Designing a nanobody against a DUF5615 domain-containing protein

This site, on a DUF5615 domain-containing protein from Alphaproteobacteria, mixes exposed hydrophobic side chains with charges of both signs. A binder must cover the greasy surface while accommodating acids and bases that lie close together. All structures and binding outcomes here are computed predictions, not measurements.

Target sequence: MRFVVDANLPPDIADWLRSRGHDAVAVRDLGLRESPDGPIWDAALARGAVVITKDADFAMWALSRDPAPRIVWLRTGNLRRRAQLEHLDKVWLSVLNRLANDAPIVEVW

Starting nanobody sequence: QVQLVESGGGLVQAGGSLRLSCGASGTSLRVIITGWYRQASGKQRELVASILDDGRTYYADSVKGRFTISRDNAKNTVYLQMNSLKPEDTAVYYCKALIYAGGRTEYYWGQGTQVTVSS

Backbone model:
């Protein structure tokens, strides 16, 4: 599966996704680190990628924009890098199942 | 079976007020995001206001300061208070919600409610 990891998340998340066999890229590796969310949204659509973000603005944009990428919305608050990866590891199979069932947004708490 | 039902539309004089309601019904549902949209005759549907389950809100510039979106979690109902109404606000108003129910997360639309603002 293809993923775009938002700039406010550790780029280690993209590395972790690749280690699990996914095609993942961090926004900062696309030269979009300082970009508004619009170019990030467009990059995800162009790549056929799911967006991983903490930003509620992506979830709100999904209401009004068509087409929209699928979104994994991290609602865990501000976790340290290692804690964020450990939490994703615990829930990852559930996230993939939700995406496979065509969920437009998958919340992670 | 999840349903969204709008109510509260009608005819009102310019400068008047209306309150729209969007009620979500169904078994074991959680409403994640709700948006109010409007579609004027011959125009594309546009987002007017939205609210997250944590209370965070967003408004279109054309309605800021006049419209207020709010939610009653106990009733699974979202409201749009529309004040200082103008003829330009005349449209069919729709609610759209992202709802988790029965292991699935999906968008649902209401049927729409007409708002007509006369001069």
């Amino acid at each position: 599966m293809r993923f775009v990891v938002d700039a406010n998340l550790p780029p280690d998340i993209a590395d972790w996704l690749r280690s699990r066999g996914h095609d993942a890229v961090a926004v900062r590796d696309l030269g979009l680190r300082e970009s508004p969310d619009g170019p990030i949204w467009d990059a995800a659509l162009a790549r056929g990628a799911v967006v991983i973000t903490k930003d509620a603005d992506f979830a709100m944009w999904a209401l009004s924009r068509d087409p929209a990428p699928r979104i994994v919305w991290l609602r865990t608050g501000n976790l340290r890098r290692r804690a964020q990866l450990e939490h994703l590891d615990k829930v990852w199979l559930s996230v993939l199942n939700r995406l496979a069932n065509d969920a437009p947004i998958v919340e992670v708490w | 079976q999840v349903q969204l039902v709008e109510s509260g539309g009608g005819l009102v004089q310019a400068g008047g007020s209306l309150r729209l309601s969007c009620g979500a019904s169904g078994t074991s549902l959680r409403v994640i995001i709700t948006g109010w949209y409007r579609q004027a005759s011959g125009k594309q549907r546009e987002l007017v206001a939205s609210i997250l389950d944590d209370g965070r809100t967003y408004y279109a510039d054309s309605v800021k300061g006049r419209f207020t979106i709010s939610r009653d979690n106990a009733k699974n109902t979202v409201y749009l208070q529309m004040n200082s109404l103008k003829p330009e606000d005349t449209a069919v108003y729709y609610c759209k919600a992202l709802i988790y129910a029965g292991g699935r997360t999906e968008y649902y639309w209401g049927q729409g409610t007409q708002v007509t603002v006369s001069s």

Numbering runs sequentially along each chain, not by an antibody scheme. Residues belong to the binder unless assigned to the target. The target presents A59, M60, L63 and S64 on a helix, W73, I105 and E107 on strands, and R75 and P104 on loops. Each trial edits the incumbent, the best design so far, and is compared with it.

Trial 1. Problem: What is the predicted binding outcome of Y100E in CDR3? Solution: An improvement. Y100 only grazes the target's helical R98, whereas E100 forms a salt bridge with it. That pairing probably outweighs the glutamate's proximity to the like-charged target E107. The edit is kept.

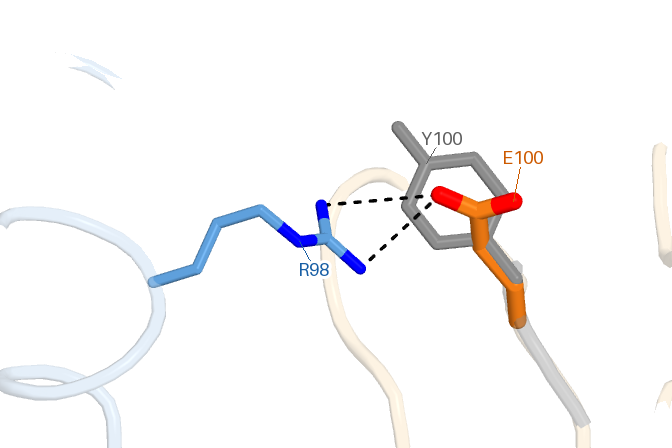
Y100E beside target R98, with the old side chain gray, the new one orange and target residues blue. Each close-up shows one of several predicted models, with close polar atoms joined by dashes; only those that persist from model to model count as bonds in the text.

Trial 2. Problem: Are Y58H in CDR2 and E106G in CDR3 expected to increase affinity? Solution: Yes, an increase is expected. Histidine, like tyrosine, only brushes target M60. E106 has no stable partner, and G106 lightly touches target P104. These faint contacts do not explain the gain. Both edits join the incumbent.

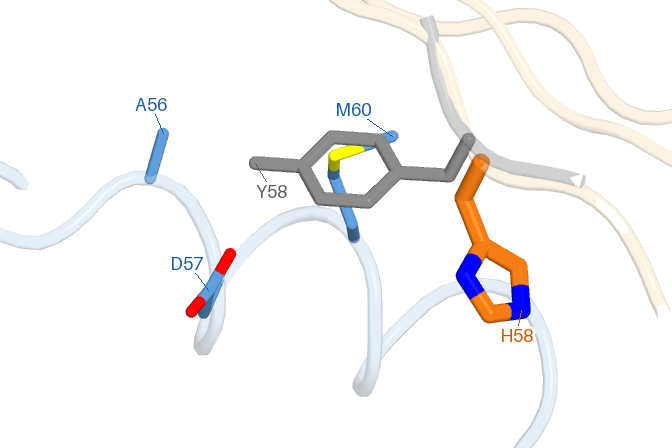
Y58H with target A56, D57 and M60.

Trial 3. Problem: With I32L and I33V in CDR1, the variant binds about as well as the incumbent. True or false? Solution: False; it is predicted to bind worse. Position 32 rests against target E107 either way. I33 contacts target A59 and L63, but the shorter valine keeps only L63. Thinner coverage of the helix may be the cost, though I32L could contribute. Neither edit is kept.

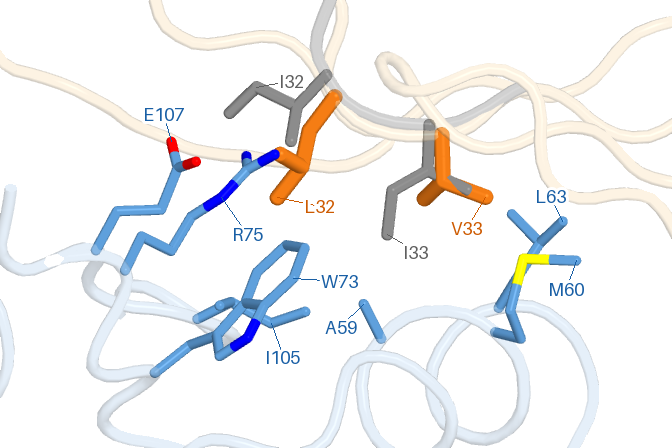
I33V and I32L near target A59, L63 and E107.

Trial 4. Problem: Do I33L in CDR1 and D54T in CDR2 reduce predicted binding? Solution: No, they increase it. Leucine, branching farther from the backbone, trades target A59 for M60 and keeps L63. Position 54 stays at the fringe of target R75. Framework Y37 and L47 gain packing against target L63, while CDR3 residues K96 and Y107 lose hydrogen bonds to the backbone of target L63 and A62, respectively. Better hydrophobic fit plausibly compensates, but neither edit is isolated. Both are carried forward.

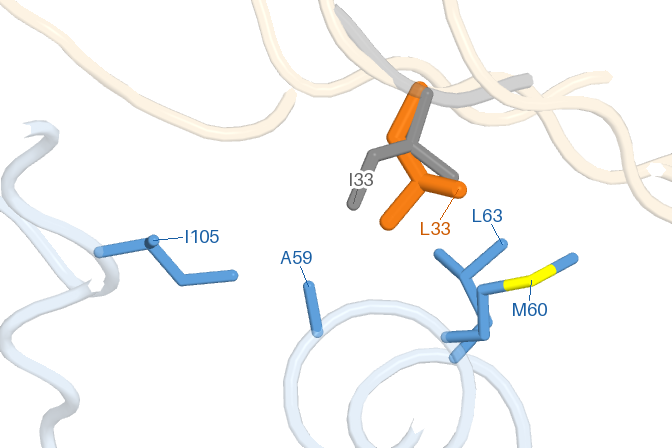
I33L among target A59, M60, L63 and I105.

Trial 5. Problem: In the model, do S50N in CDR2 and R104Q in CDR3 tighten or loosen the complex? Solution: They loosen it. S50 skims target M60 and L63, while N50 hydrogen-bonds to the M60 backbone. Position 104 shifts its faint contact from target R98 to N101. K96 regains its hydrogen bond, but Y37 and L47 lose their packing against target L63, which may matter more. The incumbent stands.

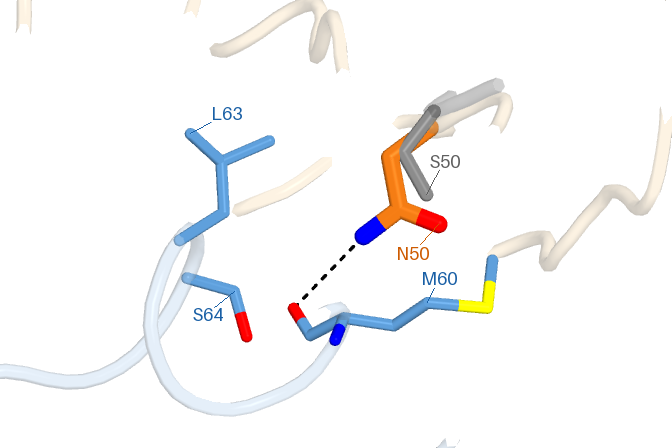
S50N beside target M60, L63 and S64.

Trial 6. Problem: What is the predicted effect of S50M with G103D in CDR3? Solution: A reduction in binding. Methionine lies against target M60, L63 and S64, while D103 loses glycine's slight contact with target R98. The K96 and Y107 hydrogen bonds return, but Y37 and L47 slip off target L63, and L52 off target W73. The added bulk may displace existing packing. Both edits are dropped.

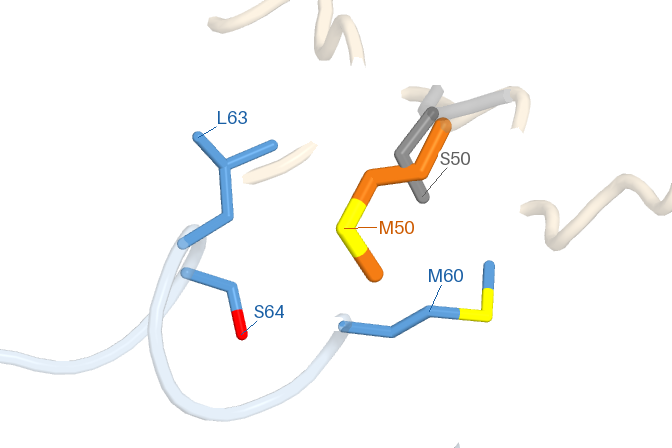
S50M beside target M60, L63 and S64.

Trial 7. Problem: Are R56S in CDR2 and K96R in CDR3 expected to raise affinity? Solution: No; a decrease is expected. R56 forms a salt bridge with target D57 and lies along target M60, whereas serine merely brushes M60. Position 96 stays marginal to target A62 and L63, so losing the arginine's charge and reach at 56 is the likelier cause. The incumbent remains.

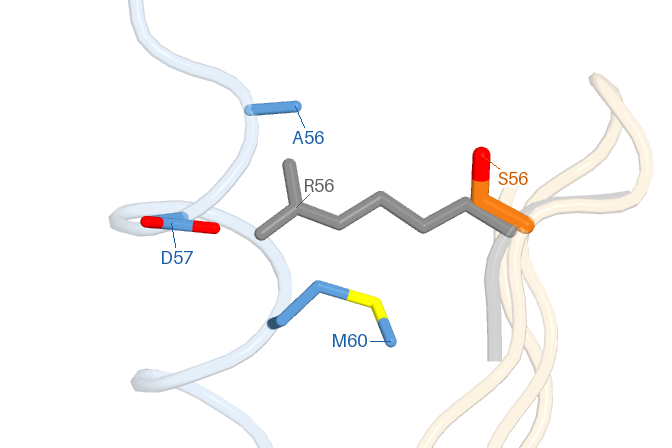
R56S with target A56, D57 and M60.

Trial 8. Problem: A variant with L52G in CDR2 and T105L in CDR3 binds about as well as the incumbent. True or false? Solution: False; predicted binding is far worse. L52 nestles against target M60 and W73, and T105 skirts target R98 and residues 102 to 105. The variant cannot be placed reliably, so its contacts are unknown. Glycine may leave a hydrophobic gap, or leucine may crowd the edge. Neither is kept.

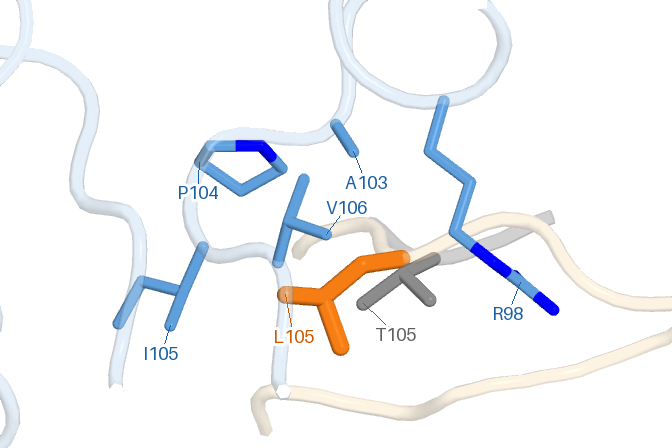
T105L near target R98, P104 and I105, with the variant laid onto the earlier design's pose.

Trial 9. Problem: Does R30L in CDR1, together with T105L, reduce predicted binding? Solution: Yes, greatly, and no dependable complex emerges. In the incumbent, R30 forms a salt bridge with target E107 despite the nearby positive target R75. Leucine cannot supply that charge, but T105L also features in the previous loss, so blame remains uncertain. Both are discarded.

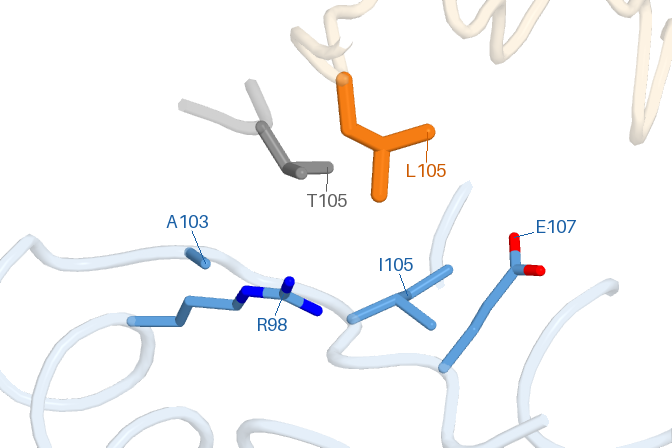
T105L with target R98, A103, I105 and E107.

Trial 10. Problem: Do R30M and the CDR3 edit Y107R tighten or loosen the modelled complex? Solution: They loosen it greatly, leaving the binder's placement uncertain. Methionine removes the charge that pairs with target E107, and arginine replaces an aromatic ring resting on target P104. Either change could be responsible. The incumbent stays.

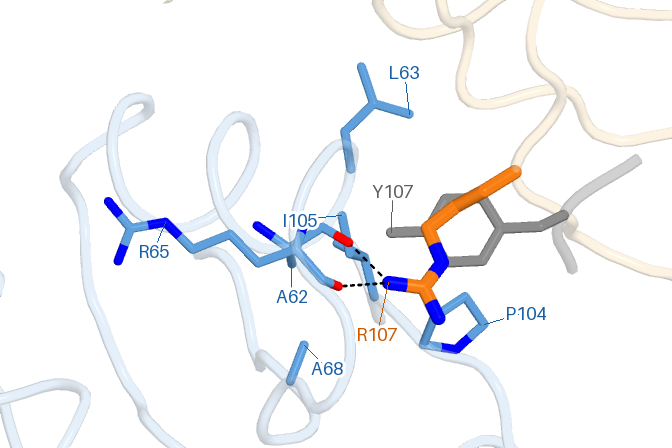
Y107R near target A62, L63 and P104.

Trial 11. Problem: What binding outcome is predicted for I32K with S50L? Solution: A large reduction, with no trustworthy binding geometry. I32 lies against target E107, but a nearby acid does not guarantee a home for lysine, which might be repelled by target R75. Leucine at 50 might instead crowd target M60 and L63. Neither edit is adopted.

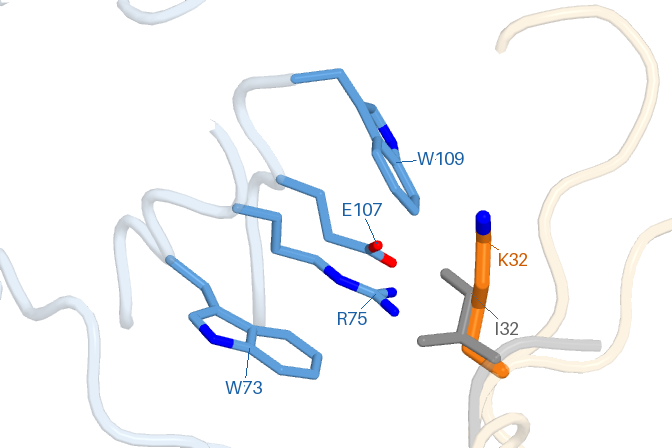
I32K among target W73, R75, E107 and W109.

Trial 12. Problem: Is G35H in CDR1, combined with S50A, expected to increase affinity? Solution: No; a large decrease is expected, and the model settles on no reliable arrangement. G35 and S50 both lightly touch target L63. Alanine adds no bulk, so the histidine ring is the likelier obstacle, although losing serine's hydroxyl may also matter. The incumbent holds.

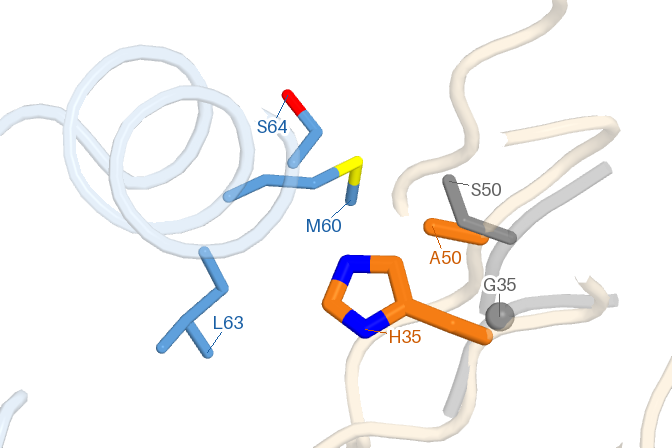
G35H and S50A facing target M60, L63 and S64.

Trial 13. Problem: The L33Y variant and the incumbent bind about equally. True or false? Solution: False; the variant is predicted to bind far worse. Tyrosine contacts target L63 and S64, abandoning M60. Y37 shifts its backbone hydrogen bond from target L63 to S64, and L98 and Y107 replace Y37 and L47 against target L63. This lone edit suggests that the ring is too large to preserve the fit. L33 stays.

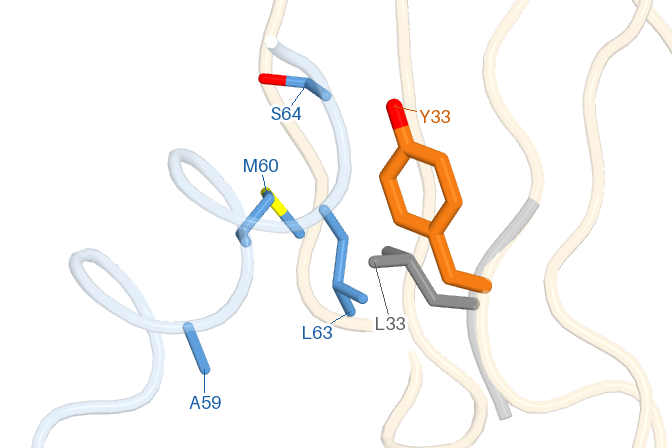
L33Y with target A59, M60, L63 and S64.

Trial 14. Problem: Do R30F and H58V reduce modelled binding? Solution: Yes, they reduce it. Phenylalanine only grazes target E107, giving up the salt bridge. Valine sits more firmly against target M60 than histidine does, but apparently cannot compensate. Neither edit is retained.

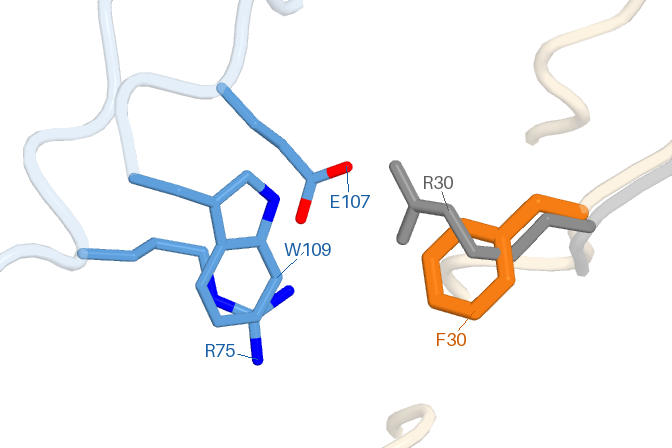
R30F near target R75, E107 and W109.

Trial 15. Problem: In the model, do L52G and the CDR3 edit L98I tighten or loosen the complex? Solution: They loosen it greatly, and no credible placement results. Glycine removes the side chain covering target M60 and W73, while isoleucine reshapes the one against target P104 and I105. A second large loss involving L52G points toward position 52, without isolating it. The incumbent remains.

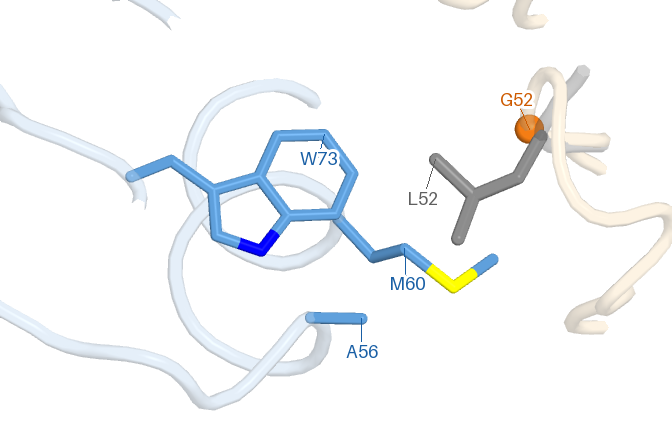
L52G near target A56, M60 and W73, with the variant laid onto the earlier design's pose.

Trial 16. Problem: What is the predicted binding outcome of L33I with T54G? Solution: A reduction. Isoleucine returns from target M60 to A59, keeping L63, and G54 loses threonine's light touch on target R75. The K96 and Y107 hydrogen bonds reappear, but L47 leaves target L63. This largely reverses the rearrangement in trial 4, supporting leucine at 33, though position 54 changes both times. Both edits are dropped.

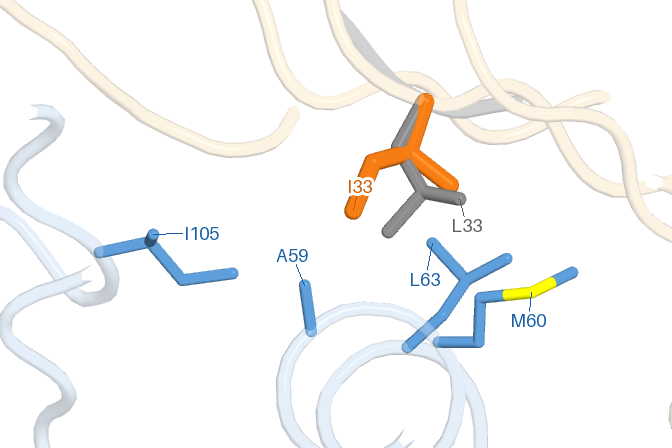
L33I among target A59, M60, L63 and I105.

The best design overall comes from trial 4 and carries I33L, D54T, Y58H, Y100E and E106G. It is predicted to bind far better than the start, with a confidently modelled interface.

Final nanobody sequence: QVQLVESGGGLVQAGGSLRLSCGASGTSLRVILTGWYRQASGKQRELVASILDTGRTHYADSVKGRFTISRDNAKNTVYLQMNSLKPEDTAVYYCKALIEAGGRTGYYWGQGTQVTVSS

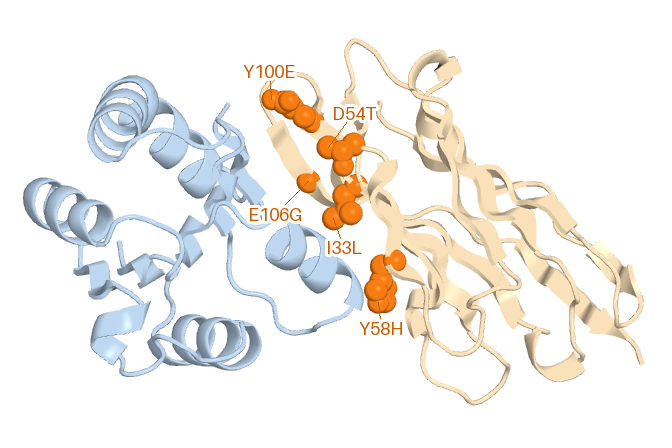
The final complex, with the target pale blue, the binder pale orange and side chains that differ from the start as orange spheres.

The predictions favor a closely fitted hydrophobic core. Leucine at 33 covers target M60 and L63, Y37 and L47 close around target L63, and L52 spans target M60 and W73. Alongside, I32 lies against target E107, L98 against target P104 and I105, and Y107 against target P104. Around this core, they favor complementary charges: R30 for target E107, D53 for target R75, R56 for target D57 and E100 for target R98.

They disfavor tyrosine at 33 and, less certainly because the edits come in pairs, removing R30 or R56, stripping L52, replacing S50, enlarging G35 or placing leucine at 105. Extra hydrogen bonds to the target's helix backbone do not appear to repay lost packing around its L63.